# Mutating a minibinder against a Halieaceae excisionase family protein

Target sequence: MNDPRDYSVPLPKWIRGKKLTELTGFRLDAQKHKRVQGVWLEGVHWVKAPDGNIMYNWRAIDEWTESGYH

Starting binder: SNLSKASKKAQEYYNRLSRHVSKLEKIVSEFKEKGTLSPLSLKIITAAIKFIPKYIRKLEKTKDKKLKKKVKKNKKRYKKIIRTFKRLLRKLQ

Predicted structure:
Amino acid sequence: MNDPRDYSVPLPKWIRGKKLTELTGFRLDAQKHKRVQGVWLEGVHWVKAPDGNIMYNWRAIDEWTESGYH
Amino acid sequence: SNLSKASKKAQEYYNRLSRHVSKLEKIVSEFKEKGTLSPLSLKIITAAIKFIPKYIRKLEKTKDKKLKKKVKKNKKRYKKIIRTFKRLLRKLQ
Repeated sequence: MNDPRDYSVPLPKWIRGKKLTELTGFRLDAQKHKRVQGVWLEGVHWVKAPDGNIMYNWRAIDEWTESGYH
Repeated sequence: SNLSKASKKAQEYYNRLSRHVSKLEKIVSEFKEKGTLSPLSLKIITAAIKFIPKYIRKLEKTKDKKLKKKVKKNKKRYKKIIRTFKRLLRKLQ
């Protein structure tokens, strides 16, 4: 009965890196590398939250993966 | 060494600056060709206007002369892009 597909709950727009790893397989160091190299754009794919934590827009990252913006 | 760490941090800000500026140049080309902008392009422009000045301010503190020259080049590219967008947007009115 508890198939996650039957209980679809919208993900928040902004998620933490551990959740991004769960959804996409990008390890935390790979995520950092993409920020550091500018592959993922601040303000589009990621932001620094007011508390200093890095948060990711998972839909923007999904679009990036599909678009071939390497 | 402390200089190596400061240089790596400045390089990170430069990568963000350079990538944002390059994306804006592609968006200018898109707008010139199609006369419209995609929702993604609008998000990129919005982020770039917010963050590029921050990157430039942080990078102008570097003592690396080669990096300073690259930052100055990107600042000029950004200013040209903004002027171009303003001109193109006036034509739509």

The target is an excisionase family protein from Halieaceae, possibly a single domain of it. Its site runs from a helix (R35 to Q37) through a loop (G38 to V44) to a strand (W46), with helical A60 and E63 nearby. The binder faces it with helix 1, including positions 12 to 26, and helix 2, including positions 40 to 55.

All structures and outcomes here are computed predictions, not assay results. Each mutant is compared with the reference, the best design so far. Below, target residues are labelled as such, and all others are the binder's.

## E to R at position 12, F to Q at position 51

E12 rests against target V36, and F51 covers target E42 and G43. Built from the reference, this mutant is predicted to be the weaker binder. R12 keeps its contact, but Q51 loses target G43, and helix 1 trades two hydrogen bonds and a salt bridge for one new hydrogen bond. Losing the ring may loosen the fit, though either mutation could be responsible.

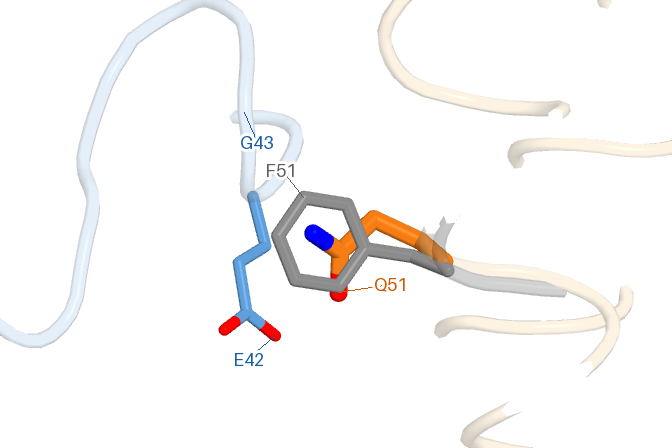
F to Q at position 51 beside target E42 and G43, with the old side chain gray, the new one orange and target residues blue. The close-ups each come from a single predicted structure, whose polar contacts are dashed; a bond that most other predictions lack is treated as absent in the text.

## E to L at position 12, N to Q at 15, R to T at 19, I to F at 44

E12, N15 and R19 line target V36 to V39, while I44 meets target L41. The mutant is a far weaker predicted hit than the reference. L12 only grazes target V36, but Q15 hydrogen-bonds to the target backbone, T19 meets target L41, and F44 spans target L41 and V44. These contacts do not explain so large a drop.

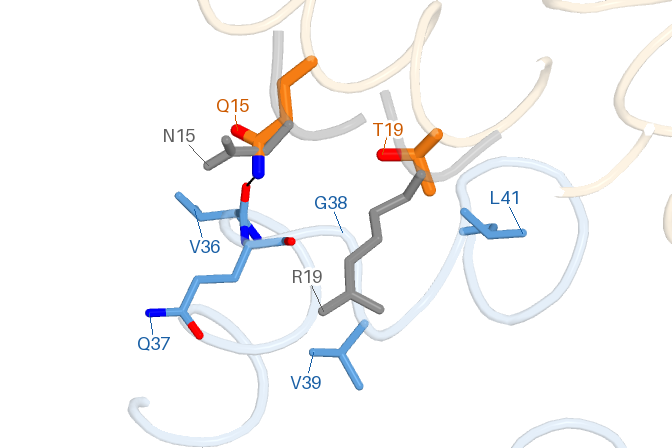
N to Q at position 15 and R to T at 19, with target V36 to V39 and L41.

## R to N at position 19, A to N at 47

R19 lies along target G38 and V39, and A47 sits against target G43. In the model, the pair seems to disfavor complex formation. Both asparagines find backbone hydrogen bonds, but H20 loses its own, and K43 comes near the like-charged target K13. Those costs may outweigh the gains.

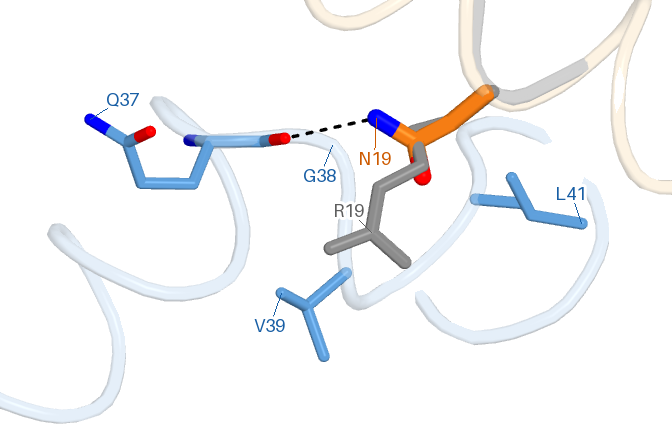
R to N at position 19, with target Q37, G38, V39 and L41.

## R to W at position 16, A to F at 47

R16 forms a salt bridge with target E42 and leans on target W46; A47 touches target G43. The mutant is predicted to underperform the reference by a wide margin. No reliable binding geometry emerges, perhaps because two large rings crowd the target loop.

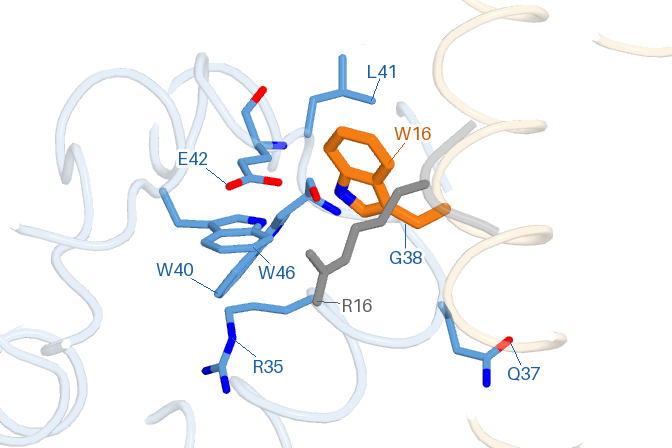
R to W at position 16, overlaid on the reference pose near target R35, E42 and W46.

## R to S at position 16, Y to F at 55

R16 and Y55 both engage target E42, by salt bridge and hydrogen bond respectively. With these mutations, the target is expected to be held far more weakly. The model cannot place the binder with confidence, plausibly because that carboxylate loses two polar partners at once.

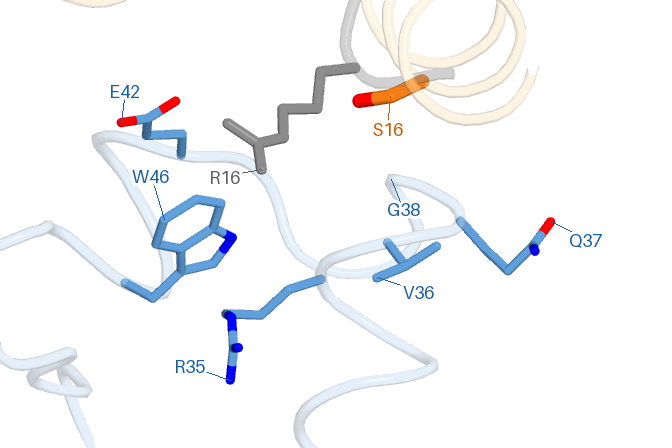
R to S at position 16, overlaid on the reference pose near target E42 and W46.

## A to L at position 47, Y to F at 55

A47 abuts target G43, and Y55 hydrogen-bonds to target E42. Predicted affinity moves sharply downward, and the placement is uncertain. Either leucine's bulk or the missing hydroxyl could account for it.

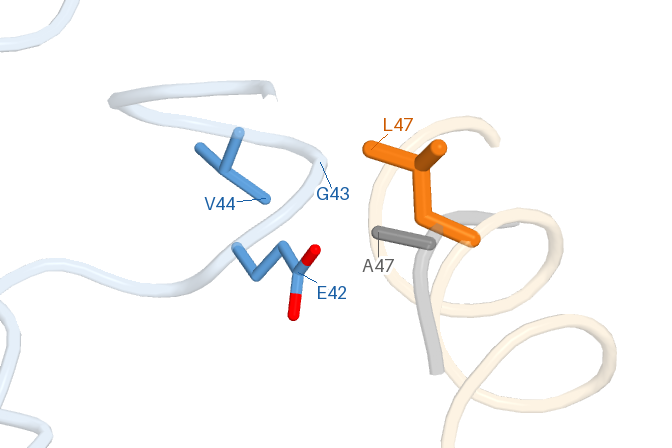
A to L at position 47, overlaid on the reference pose near target E42, G43 and V44.

## E to V at position 12, A to Q at 47

E12 contacts target V36, and A47 contacts target G43. This mutant is by far the weaker binder in the prediction, with no dependable docking. R16 and Y55 are unchanged, which suggests that position 47 has little room, though V12 may contribute.

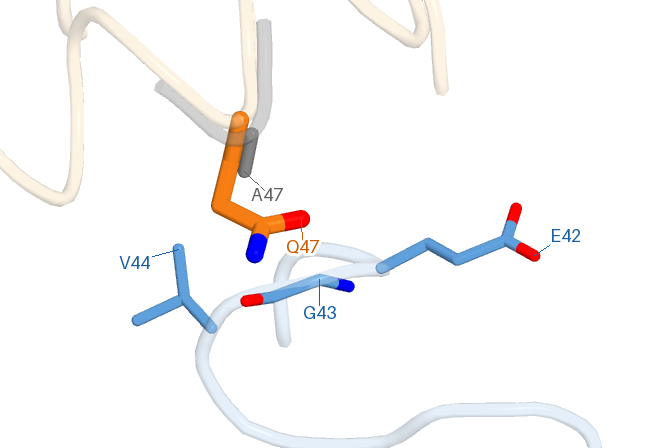
A to Q at position 47, overlaid on the reference pose near target E42, G43 and V44.

## R to Y at position 16, I to L at 44

R16 reaches target E42 and W46, and I44 touches target L41. The result is a much weaker computed hit, without a trustworthy pose. A rigid ring may fit poorly where flexible arginine lay, but the effect of L44 cannot be separated.

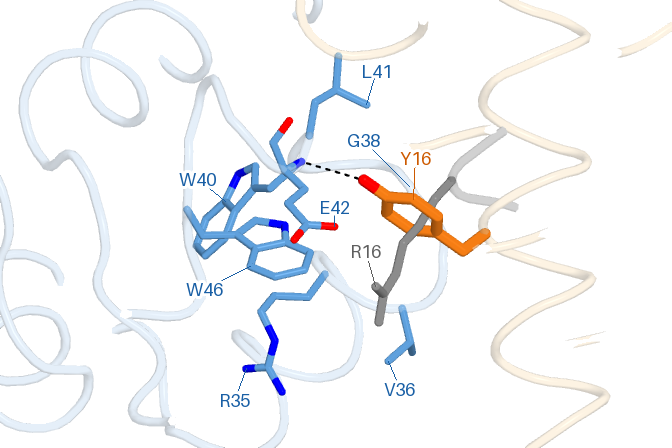
R to Y at position 16, with target R35, W40, L41, E42 and W46.

## E to S at position 12, N to L at 15, L to Y at 40, F to W at 51

E12 and N15 engage target V36, L40 skims target V44 and E63, and F51 covers target E42 and G43. Modelled complex formation seems about unaffected, so the reference stays. L15 loses the hydrogen bond to target V36 while S12 makes one. Y40 bonds to target H45 and leans on target E63, and W51 loses target G43. Gains and losses may cancel.

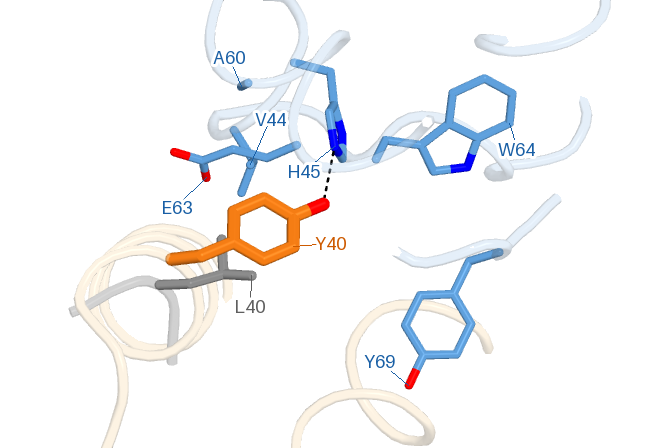
L to Y at position 40, with target V44, H45, A60 and E63.

## N to D at position 15, R to F at 16, L to I at 40, F to W at 51

N15 bonds to target V36, R16 and F51 meet target E42, and L40 brushes target V44 and E63. The mutant greatly underperforms the reference in the model and has no clear placement. Adding an acid while removing arginine may be unfavorable near target E42, as may the ring at 16.

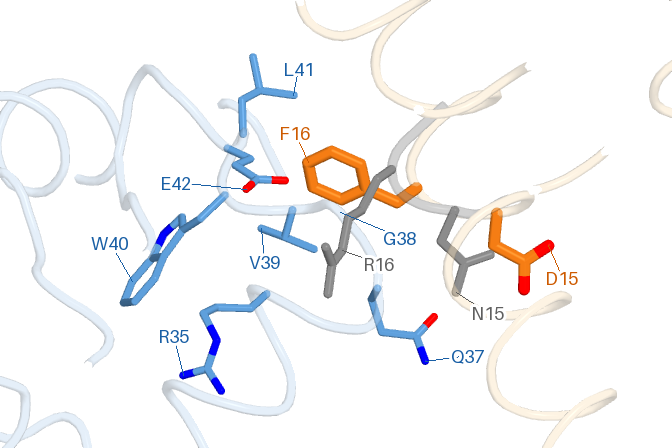
R to F at position 16 and N to D at 15, overlaid on the reference pose near target R35 and Q37 to E42.

## R to Q at position 16, K to Q at 23

R16 pairs with the charge of target E42, and K23 rests on target L41. With these mutations, the target is expected to be held more tightly, and both carry forward. Q16 replaces the salt bridge with hydrogen bonds to the backbone of target R35, W40 and E42, and nestles against target L41 and W46. Its amide both donates and accepts, which probably suits this exposed backbone. Q23 still touches target L41 and may also contribute.

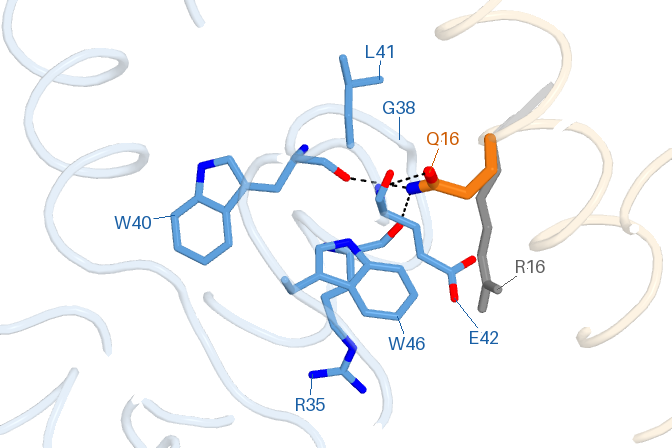
R to Q at position 16, with target R35, W40, L41, E42 and W46.

## A to L at position 47, K to E at 54

A47 faces target G43, and K54 forms a salt bridge with target E42. Computed affinity falls steeply, leaving no credible pose. Charge repulsion at 54 and crowding at 47 are both plausible causes.

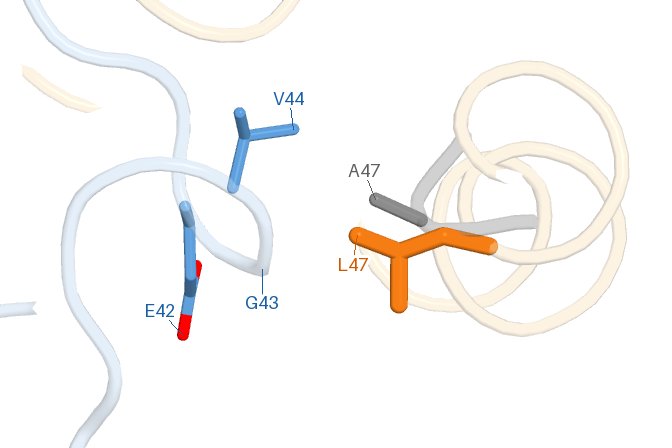
A to L at position 47, overlaid on the reference pose near target E42, G43 and V44.

## E to N at position 12, N to L at 15, I to A at 44, A to L at 47

E12 and N15 meet target V36, I44 spans target L41 and V44, and A47 touches target G43. This mutant is predicted to be much the weaker binder, and its position is unresolved. Shrinking 44 while enlarging 47 may spoil the fit of helix 2.

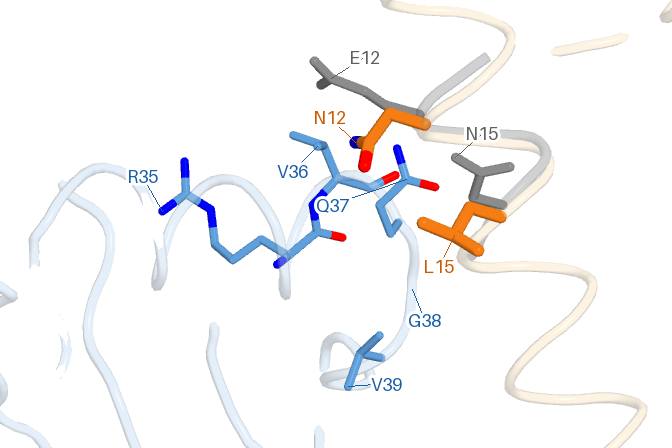
N to L at position 15 and E to N at 12, overlaid on the reference pose near target R35 to V39.

## H to F at position 20, K to R at 26

H20 touches target L41 and bonds to the backbone of target E42; K26 has no stable partner. The mutant is a stronger predicted hit and becomes the reference. F20 lies against target L41, and R26 reaches target Y69. Nonpolar packing and the added contact may together outweigh the hydrogen bonds lost at positions 20 and 16.

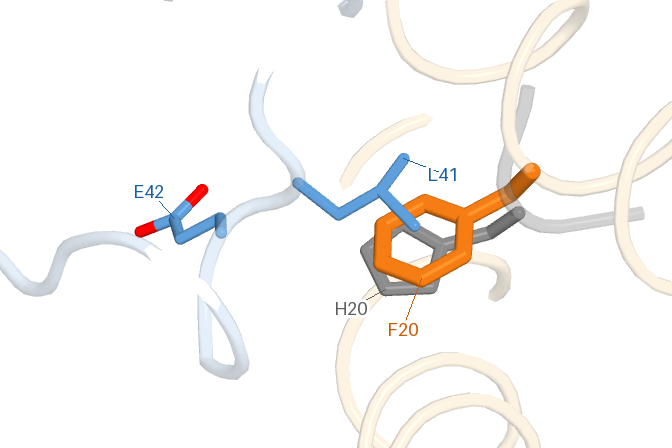
H to F at position 20, with target L41 and E42.

## L to R at position 24, F to V at 51

L24 makes no lasting target contact, while F51 covers target E42 and G43. The pair seems to disfavor the modelled complex. V51 no longer reaches target G43, and R26 loses target Y69. Valine may be too short, and R24, still without a partner, could disturb the binder itself.

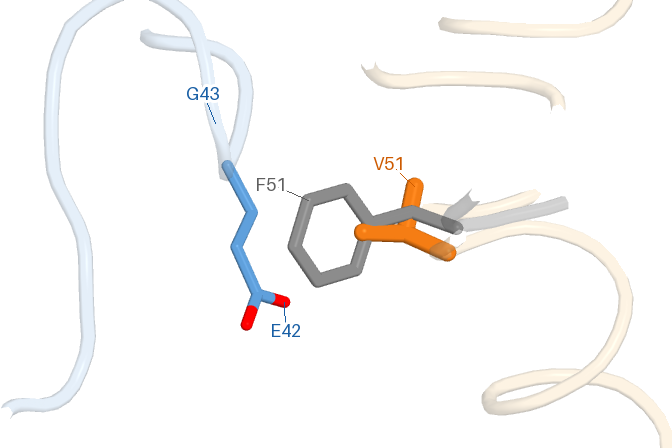
F to V at position 51, with target E42 and G43.

## R to G at position 19, L to I at 40, L to I at 42, K to M at 43

R19 contacts target G38, V39 and H70. L40 and K43 only skim target V44, and L42 has no steady partner. The mutant outperforms the reference in the prediction, and all four mutations carry forward. G19 gives up most contact, but I40 settles against target A60 and E63, and M43 against target V44. N15 and Q16 regain backbone hydrogen bonds. Better nonpolar packing along helix 2 may help, though no mutation is isolated.

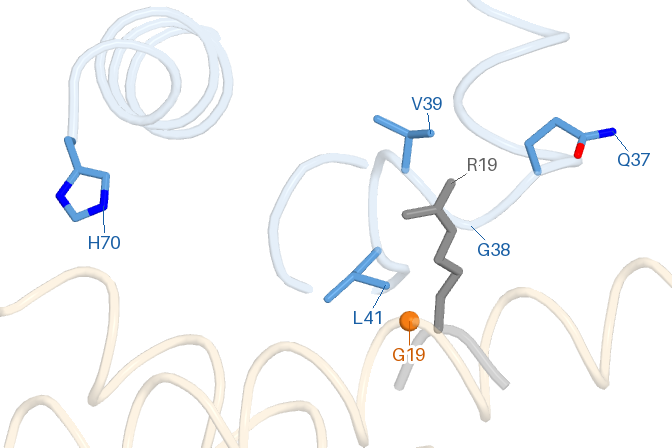
R to G at position 19, with target Q37, G38, V39, L41 and H70.

## Q to S at position 16, Y to N at 55

Q16 bonds to the backbone of target R35, W40 and E42, and Y55 bonds to target E42. With these mutations, the target is expected to be held more weakly. Neither replacement keeps those bonds, probably because both are too short despite being polar.

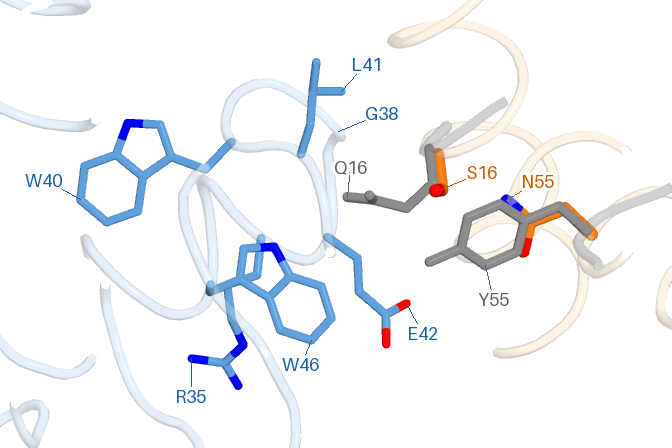
Q to S at position 16 and Y to N at 55, with target R35, W40, E42 and W46.

## E to A at position 12, F to T at 20, F to L at 51, Y to Q at 55

E12 touches target V36, F20 meets target L41, and F51 and Y55 contact target E42. Predicted affinity moves far downward. The binder shifts: L51 hardly reaches the loop, Q55 disengages, and N15 and Q16 lose backbone bonds while Q23 gains others. Removing three rings likely takes away surface that seats the binder.

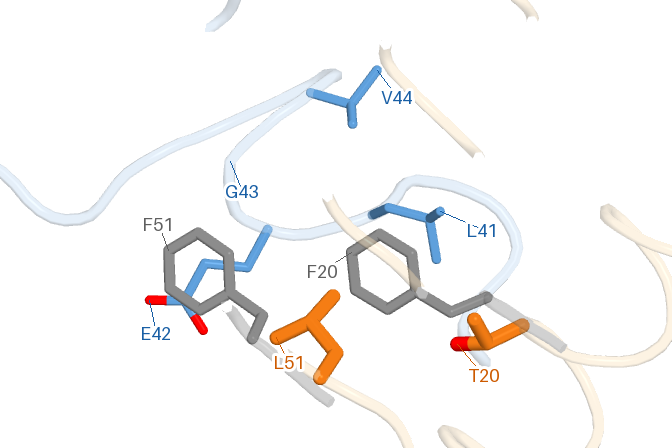
F to T at position 20 and F to L at 51, with target L41 to V44.

## E to G at position 12, F to L at 20, I to P at 40, F to Y at 51

The original residues meet target V36, target L41, target A60 and E63, and target E42 and G43, respectively. This mutant is the weaker binder in the model. L20 and Y51 preserve their contacts, but G12 and P40 keep only glancing ones. Glycine and proline may also destabilize their helices.

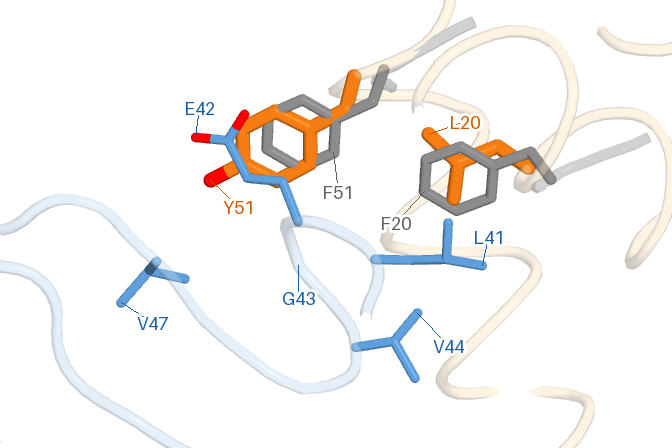
F to Y at position 51 and F to L at 20, with target L41 to V44 and V47.

## Final design and what the target favors

Best design: SNLSKASKKAQEYYNQLSGFVSQLERIVSEFKEKGTLSPISIMIITAAIKFIPKYIRKLEKTKDKKLKKKVKKNKKRYKKIIRTFKRLLRKLQ

It carries Q16, G19, F20, Q23, R26, I40, I42 and M43. It is predicted to bind far better than the start, with a confidently modelled interface.

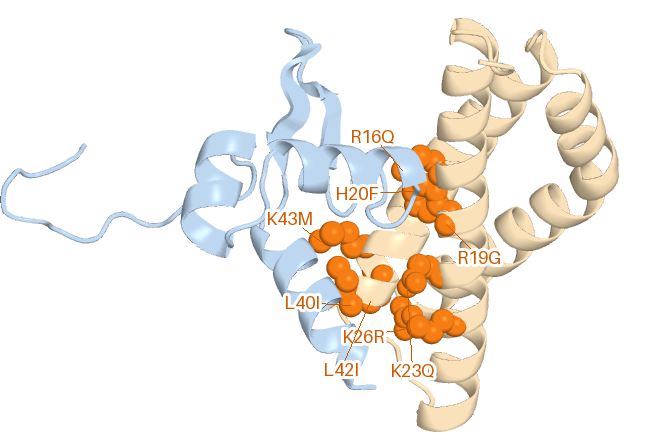
The final complex, with the target pale blue, the binder pale orange and side chains that differ from the start as orange spheres.

Because mutations come in groups, preferences at single positions are inferences. On helix 1, the predictions favor amides that reach the target backbone: Q16 for target R35, W40 and E42, and N15 for target V36. F20 and Q23 cover target L41, and a long side chain at 19 appears dispensable.

On helix 2, they favor nonpolar I40 against target A60 and E63, M43 and I44 against target V44, and small A47 against target G43. Target E42 is best surrounded by an aromatic ring at 51, a positive charge at 54 and the tyrosine hydroxyl at 55.

The predictions disfavor designs with aromatic residues or serine at 16, larger residues at 47, nonaromatic residues at 51, an acid at 54, or a replacement for Y55.